Interviewer: The target is a DUF7736 domain-containing protein from Lactococcus lactis.

Its sequence is: MTKIANNKLITKRDLAILTAYTGYMFGEFLDFHEYSEELLGHRIFTNEYKNIELTKKLHKCSKQDFLELHEKLIQEAEK

The starting antibody Fv, numbered sequentially along each chain, is: VH: QVQLQQSGAELSKPGASVKMSCKASGYTSTFPAIHWIKQRPGQGLEWIGYIHLRVGFTEYNQNFKDKATLTADKSSSTAYMELSSLTSEDSAVYYCARPVGKYRYWGQGTTLTVSS VL: DIQLTQSPSSLAVSAGDNVTMSCKSSQSLLDEVLGDNPLAWYQQKPGQSPKLLIYWYRPGNSGVPDRFTGSGSGTDFTLTISRVQVEDLAIYYCHQDSGPNTFGGGTKLEIK

Designer: None of these binders has been made or tested, so every structure and binding effect is a prediction.

Interviewer: The first design combines heavy-chain Ala33Ser/Arg54Gln with light-chain Pro38Tyr/Gly99Ser. On the target, Ala33 grazes Leu40 and Gly41, Arg54 meets Gln64 and forms a salt bridge with Asp65, and Pro38 rests on Arg43. Gly99 has no lasting contact. What happens?

Designer: It is predicted to bind more tightly and becomes the best design so far. Tyr38 lies along the target's Arg43, Ile44 and Phe45, hydrogen bonding to Arg43 and the Ile44 backbone. Heavy-chain Ser33 bonds to the target's Leu40 backbone, and light-chain Ser99 reaches its His42. This fuller grip on the target loop probably outweighs the contacts lost with Arg54, though no single substitution can take the credit.

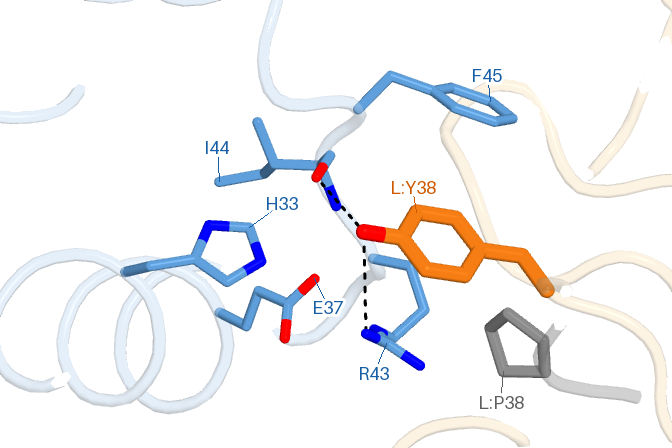
Light-chain Pro38Tyr, with the old side chain gray, the new one orange, and target residues including Arg43, Ile44 and Phe45 blue. The close-ups each come from a single predicted structure, whose polar contacts are dashed; some don't hold up in repeat predictions, and the text doesn't count them.

Interviewer: What about adding heavy-chain Lys102Asp and light-chain Leu34Val? Lys102 now has no stable partner, while Leu34 leans on the target's His33.

Designer: The pair is predicted to be helpful, and both carry forward. Val34 keeps the His33 contact, and neighboring light-chain Val33 gains the target's Phe29, perhaps because a smaller side chain lets the loop settle. Asp102 sits near the target's like-charged Glu34, so its contacts offer no explanation.

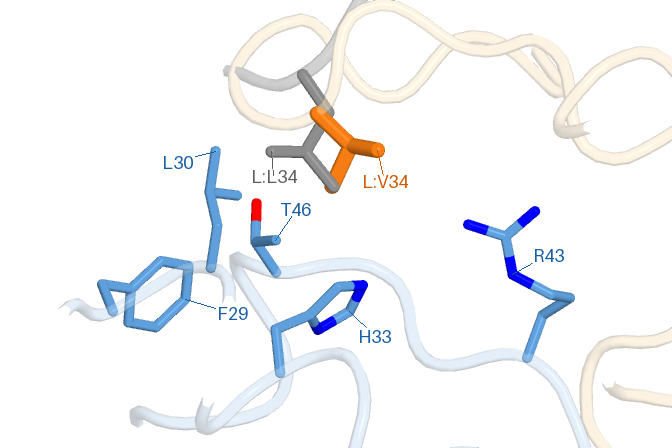
Light-chain Leu34Val near target Phe29, His33 and Thr46.

Interviewer: Next come heavy-chain Pro32Ala and light-chain Val34Ile. Pro32 brushes the target's Glu38 and Leu39, and Val34 touches its His33.

Designer: Predicted binding is about the same, so neither is kept. Ala32 makes no lasting contact. Ile34 adds the target's Thr46, but light-chain Val33 loses target Phe29, which may amount to an even trade.

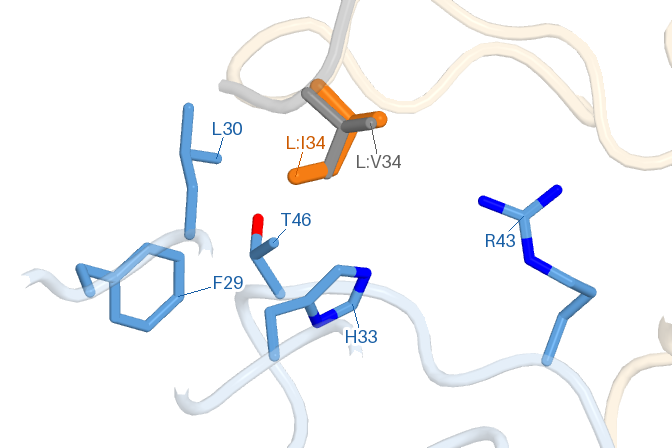
Light-chain Val34Ile beside target Phe29, His33 and Thr46.

Interviewer: And heavy-chain Tyr50Phe/Gly101Leu? Tyr50 lies against the target's His42 and hydrogen bonds to it and Lys57. Gly101 skims target Glu38.

Designer: These are predicted to be harmless, but bring no gain and are dropped. Phe50 keeps the ring contact with His42, and Leu101 reaches the target's Glu37. Either the tyrosine hydroxyl matters little, or the new packing offsets its loss.

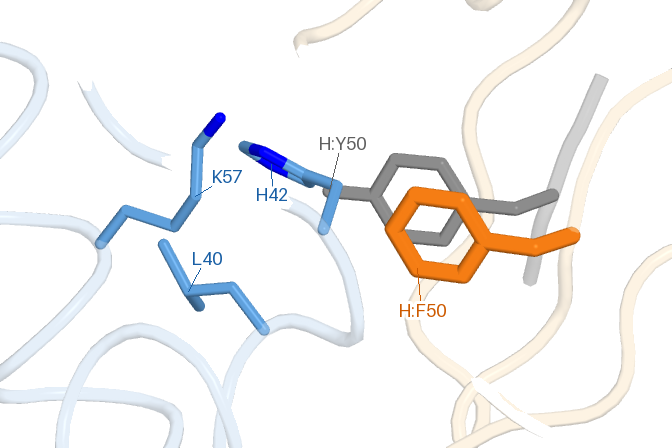
Heavy-chain Tyr50Phe with target Leu40, His42 and Lys57.

Interviewer: Now take heavy-chain Pro32Tyr with light-chain Asp97Trp. Pro32 is only lightly against the target's Glu38 and Leu39. Asp97 nestles against target Arg43, with a hydrogen bond between their backbones.

Designer: That is predicted to weaken binding and is set aside. Tyr32 presses on Glu38 and Leu39, and Trp97 covers the target's His42 and Arg43, but the backbone bond disappears. Heavy-chain Val100 also loses target Gly41 and His42. The bulky rings may disturb the fit around that loop.

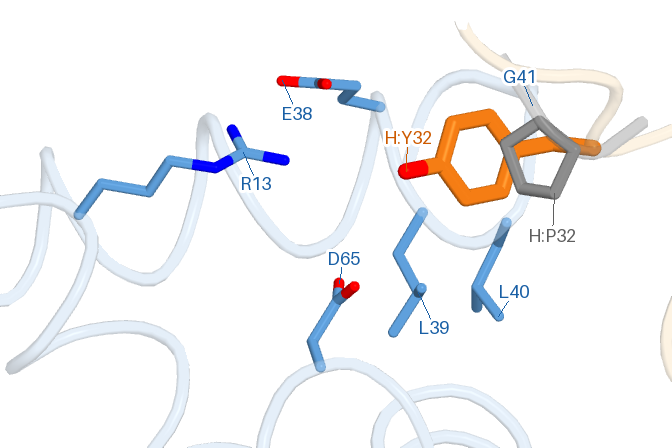
Heavy-chain Pro32Tyr near target Glu38, Leu39 and Leu40.

Interviewer: How do heavy-chain Val55Asn and light-chain Ser98Phe fare? Val55 sits against the target's Lys60 and Cys61, and Ser98 against its Phe45.

Designer: They are predicted to be harmful, so the best design so far stands. Phe98 spreads over target Arg43, Ile44 and Phe45, and Asn55 swaps nonpolar packing for a bond to the Cys61 backbone. Heavy-chain Ser33 and His52 lose their bonds to the target's Leu40 and Leu39 backbones. New salt bridges to Arg43 apparently cannot make up for the disruption.

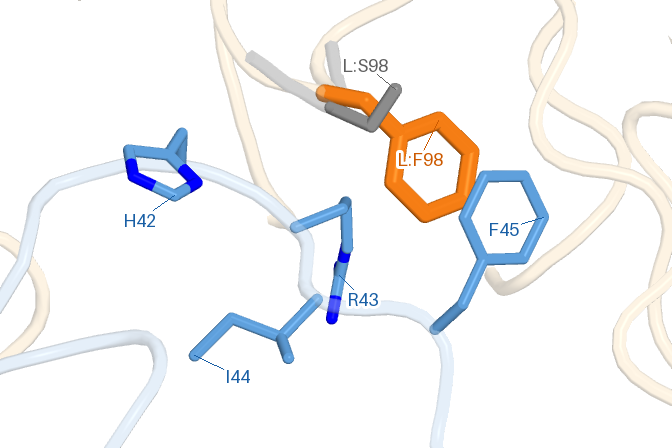
Light-chain Ser98Phe alongside target Arg43, Ile44 and Phe45.

Interviewer: What of heavy-chain Pro99Arg/Arg104Tyr? Neither old residue holds a steady contact with the target.

Designer: Together they are predicted to strengthen binding, giving a new best design so far. Arg99 stretches along the target's Gly41, His42 and Arg43, replacing heavy-chain Val100 against Gly41 and His42. Its long side chain may fill that space well enough to offset the like charge of Arg43. Tyr104 has no regular target partner, but an indirect contribution remains possible.

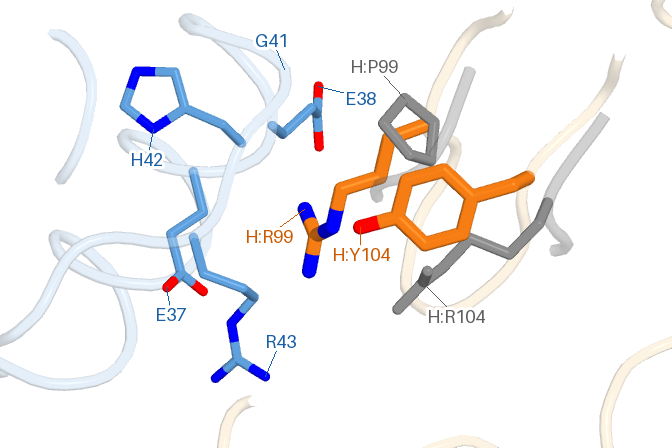
Heavy-chain Pro99Arg/Arg104Tyr with target Glu38, Gly41, His42 and Arg43.

Interviewer: Then there are heavy-chain Phe31Gln and light-chain Ser98Ala. Phe31 has no firm hold on the target, and Ser98 touches its Phe45.

Designer: The prediction is essentially unchanged, and neither is retained. Gln31 only grazes the target's Leu39. Ala98 still meets Phe45, suggesting that the serine hydroxyl is dispensable.

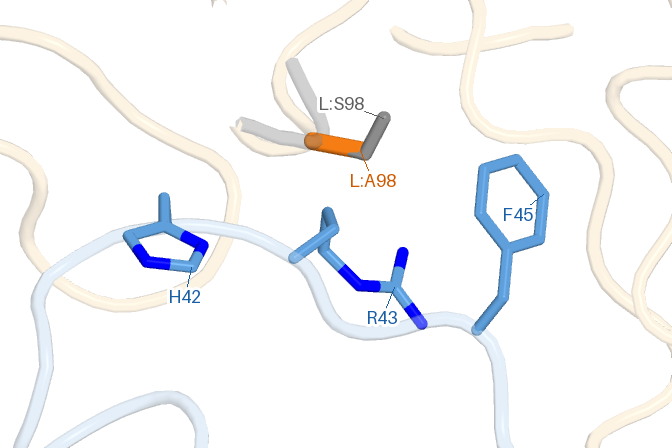
Light-chain Ser98Ala near target His42, Arg43 and Phe45.

Interviewer: What follows from light-chain Asp36Thr/Asp97Glu? Asp36 forms a salt bridge with the target's Arg43, which Asp97 holds through packing and a backbone bond.

Designer: This design is predicted to bind more weakly and is discarded. Thr36 loses touch with the target, while Glu97 keeps the earlier contacts and adds its own salt bridge to Arg43. The charge may be better placed at position 36, or the longer glutamate may fit poorly.

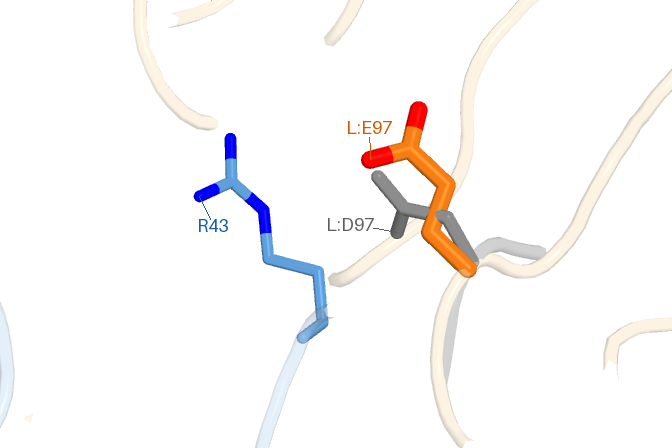
Light-chain Asp97Glu beside target Arg43.

Interviewer: Consider light-chain Tyr38Phe/Ser99Asn. Tyr38 covers the target's Arg43, Ile44 and Phe45, and now hydrogen bonds to its His33 and Ile44 backbone. Ser99 contacts target His42.

Designer: The substitutions are predicted to be harmless, though without a benefit to carry forward. Phe38 gives up the hydrogen bonds but covers the same residues, and Asn99 stays against His42. The ring seems to matter more than its hydroxyl.

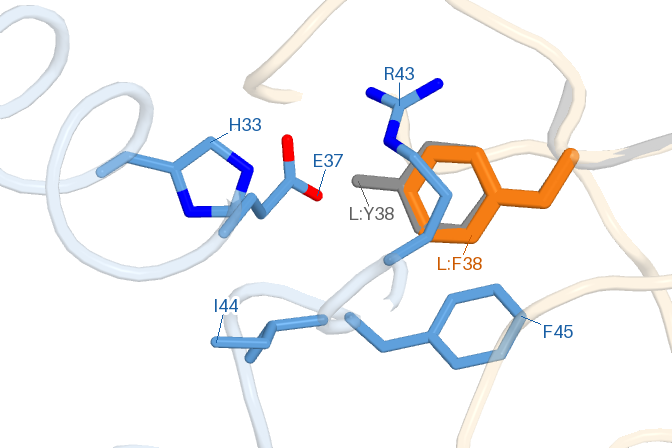
Light-chain Tyr38Phe with target His33, Arg43, Ile44 and Phe45.

Interviewer: Another design joins heavy-chain Phe57Leu to light-chain Leu30Ala/Tyr55Ala/Ser99Gly. On the target, Phe57 touches Lys57, Leu30 brushes Phe45, Tyr55 hydrogen bonds to Arg43, and Ser99 meets His42. What is the result?

Designer: Binding is predicted to stay much the same, so none is adopted. Leu57 and Ala30 preserve their contacts, and Gly99 bonds to His42 through its backbone. Ala55 lets go of Arg43, and heavy-chain Tyr50 loses its hydrogen bonds, so those polar links appear individually expendable or compensated.

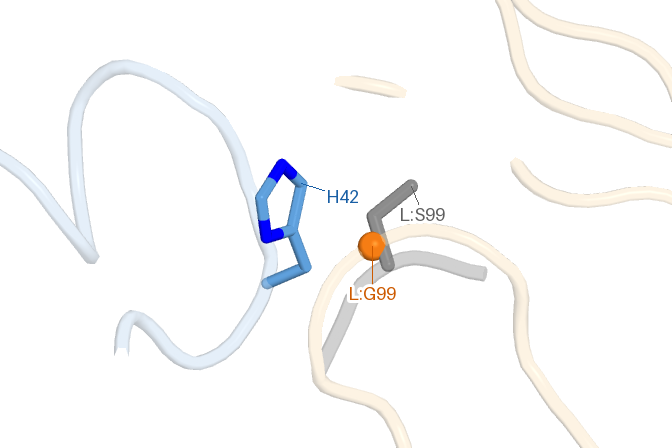
Light-chain Ser99Gly next to target His42.

Interviewer: What if heavy-chain Gln54Arg restores the original residue, alongside light-chain Ser98Leu? Gln54 skims the target's Gln64, and Ser98 lies against its Phe45.

Designer: The predicted effect is neutral, and both are left out. Arg54 regains the salt bridge to target Asp65, and Leu98 spans target Arg43, Ile44 and Phe45. An exposed salt bridge competes with water, which may limit its value, and the extra packing brings no evident reward.

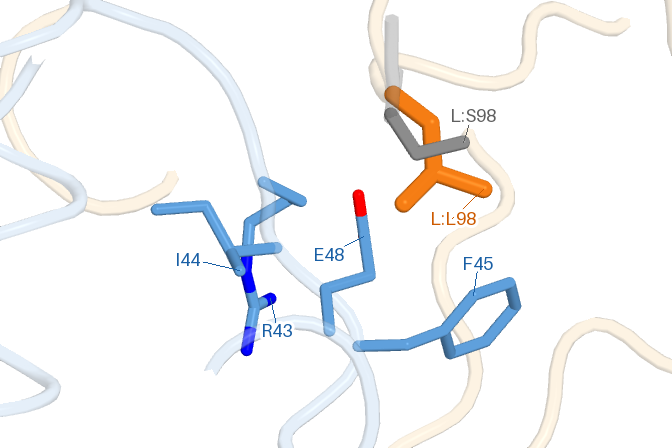
Light-chain Ser98Leu near target Arg43, Ile44, Phe45 and Glu48.

Interviewer: And light-chain Leu30Phe/Asp97Tyr? Leu30 just reaches the target's Phe45, while Asp97 has its packing and backbone bond with target Arg43.

Designer: Weaker binding is predicted, so these go no further. Phe30 has no lasting contact, yet Tyr97 keeps both interactions, leaving the loss poorly explained. Every design replacing Asp97 has fared worse, which suggests that a short acidic residue suits this spot, although each also carries another substitution.

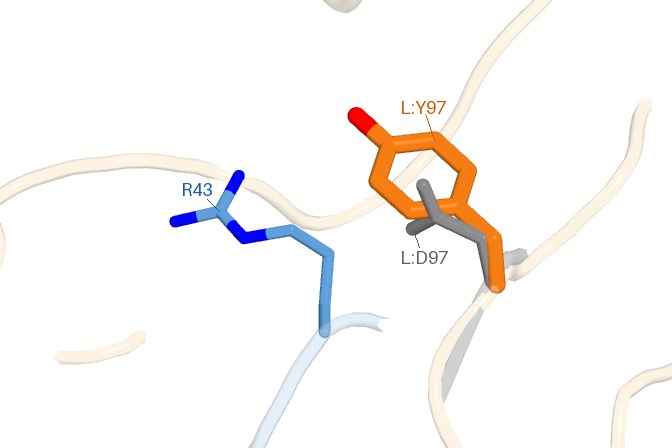
Light-chain Asp97Tyr against target Arg43.

Interviewer: How about heavy-chain Ser33Phe/His52Ile/Asp102Gln with light-chain Val33Gln? Ser33 and His52 bond to the target's Leu40 and Leu39 backbones, and His52 also touches its Cys61. Asp102 grazes target Arg43, and Val33 rests on target Phe29 and Thr46.

Designer: The set is predicted to be harmless, but the best design so far remains. Phe33 meets the target's Gly41, Ile52 its Leu40, and Gln33 only Thr46, while Gln102 has no steady partner. Heavy-chain Arg99 loses target Gly41 and His42, but heavy-chain Tyr50 now touches Leu40 and bonds to its backbone. The rearranged contacts seem to compensate for the lost ones.

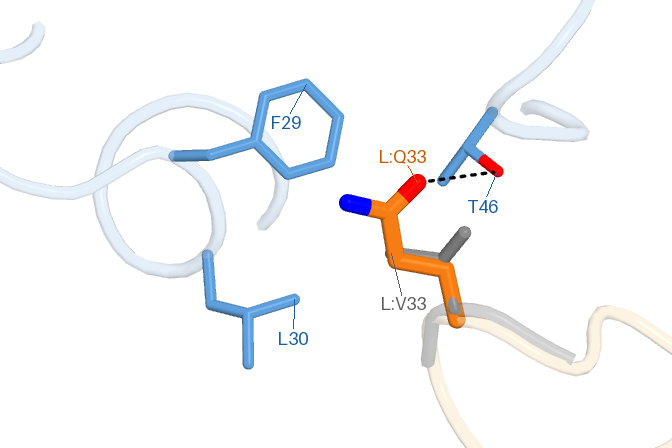
Light-chain Val33Gln near target Phe29, Leu30 and Thr46.

Interviewer: What do light-chain Ser28Tyr/Val33Ile do? Ser28 is at the fringe of the target's Phe45, and Val33 contacts its Phe29 and Thr46.

Designer: They are predicted to leave binding about level and are not kept. Both new residues make the same contacts as the old, so the added bulk probably finds little more surface to cover.

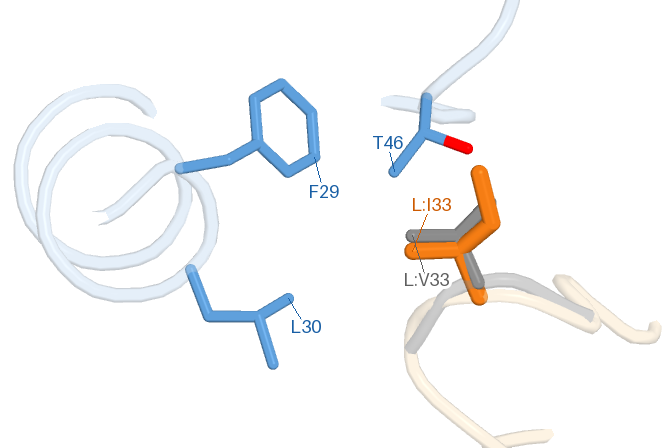
Light-chain Val33Ile beside target Phe29, Leu30 and Thr46.

Interviewer: Now heavy-chain Ser33Asp comes with light-chain Leu30Pro/Val33Ile/Ser99Asp. On the target, Ser33 bonds to the Leu40 backbone, Leu30 brushes Phe45, Val33 meets Phe29 and Thr46, and Ser99 touches His42. How does it fare?

Designer: It is predicted to bind far more weakly and is rejected. The complex has no reliable predicted arrangement, so new contacts cannot be described. Ile33 was tolerated before, making the others likelier causes: aspartates may be costly to bury, and proline may distort its loop.

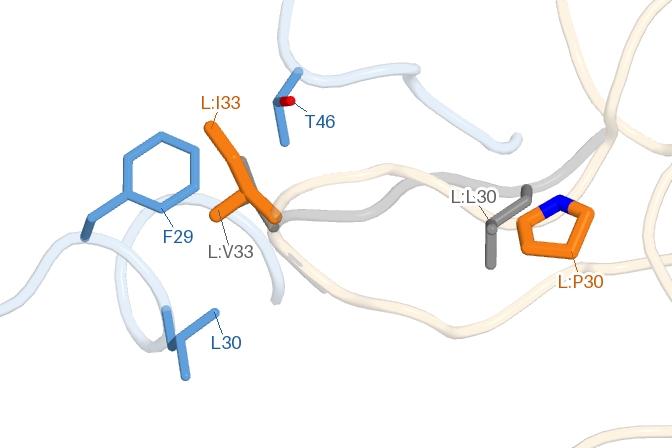
Light-chain Leu30Pro/Val33Ile with target Phe29, Leu30 and Thr46.

Interviewer: Which design is best overall?

Designer: The one carrying heavy-chain Ala33Ser/Arg54Gln/Pro99Arg/Lys102Asp/Arg104Tyr and light-chain Leu34Val/Pro38Tyr/Gly99Ser. It is predicted to bind far more tightly than the start, with a confidently modelled interface.

Its sequence is: VH: QVQLQQSGAELSKPGASVKMSCKASGYTSTFPSIHWIKQRPGQGLEWIGYIHLQVGFTEYNQNFKDKATLTADKSSSTAYMELSSLTSEDSAVYYCARRVGDYYYWGQGTTLTVSS VL: DIQLTQSPSSLAVSAGDNVTMSCKSSQSLLDEVVGDNYLAWYQQKPGQSPKLLIYWYRPGNSGVPDRFTGSGSGTDFTLTISRVQVEDLAIYYCHQDSSPNTFGGGTKLEIK

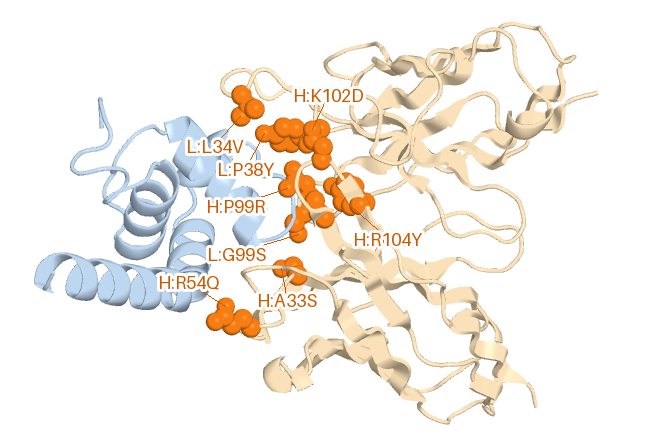
The whole final complex, with the target pale blue, the binder pale orange, and side chains that differ from the start as orange spheres.

Interviewer: So what does this target want from a binder?

Designer: The predictions favor a close fit around the target's loop from Gly41 to Phe45. That means an aromatic ring at light-chain 38, a long side chain such as arginine at heavy-chain 99, and aspartates at light-chain 36 and 97 beside the target's Arg43. In the best design, heavy-chain Ser33, His35 and His52 supply hydrogen bonds to the target backbone from Leu39 to Gly41, and a ring at heavy-chain 50 meets target His42.

On either side, modest nonpolar residues suit heavy-chain 55 against target Lys60 and Cys61, and light-chain 34 against target His33, while light-chain Asp31 bonds to target Thr46. Small residues suffice at light-chain 98 and 99.

The predictions argue against replacing light-chain Asp97, or combining aspartates at heavy-chain 33 and light-chain 99 with proline at light-chain 30. Extra bulk or another salt bridge is no dependable gain. Since substitutions always came in groups, each positional preference remains an inference.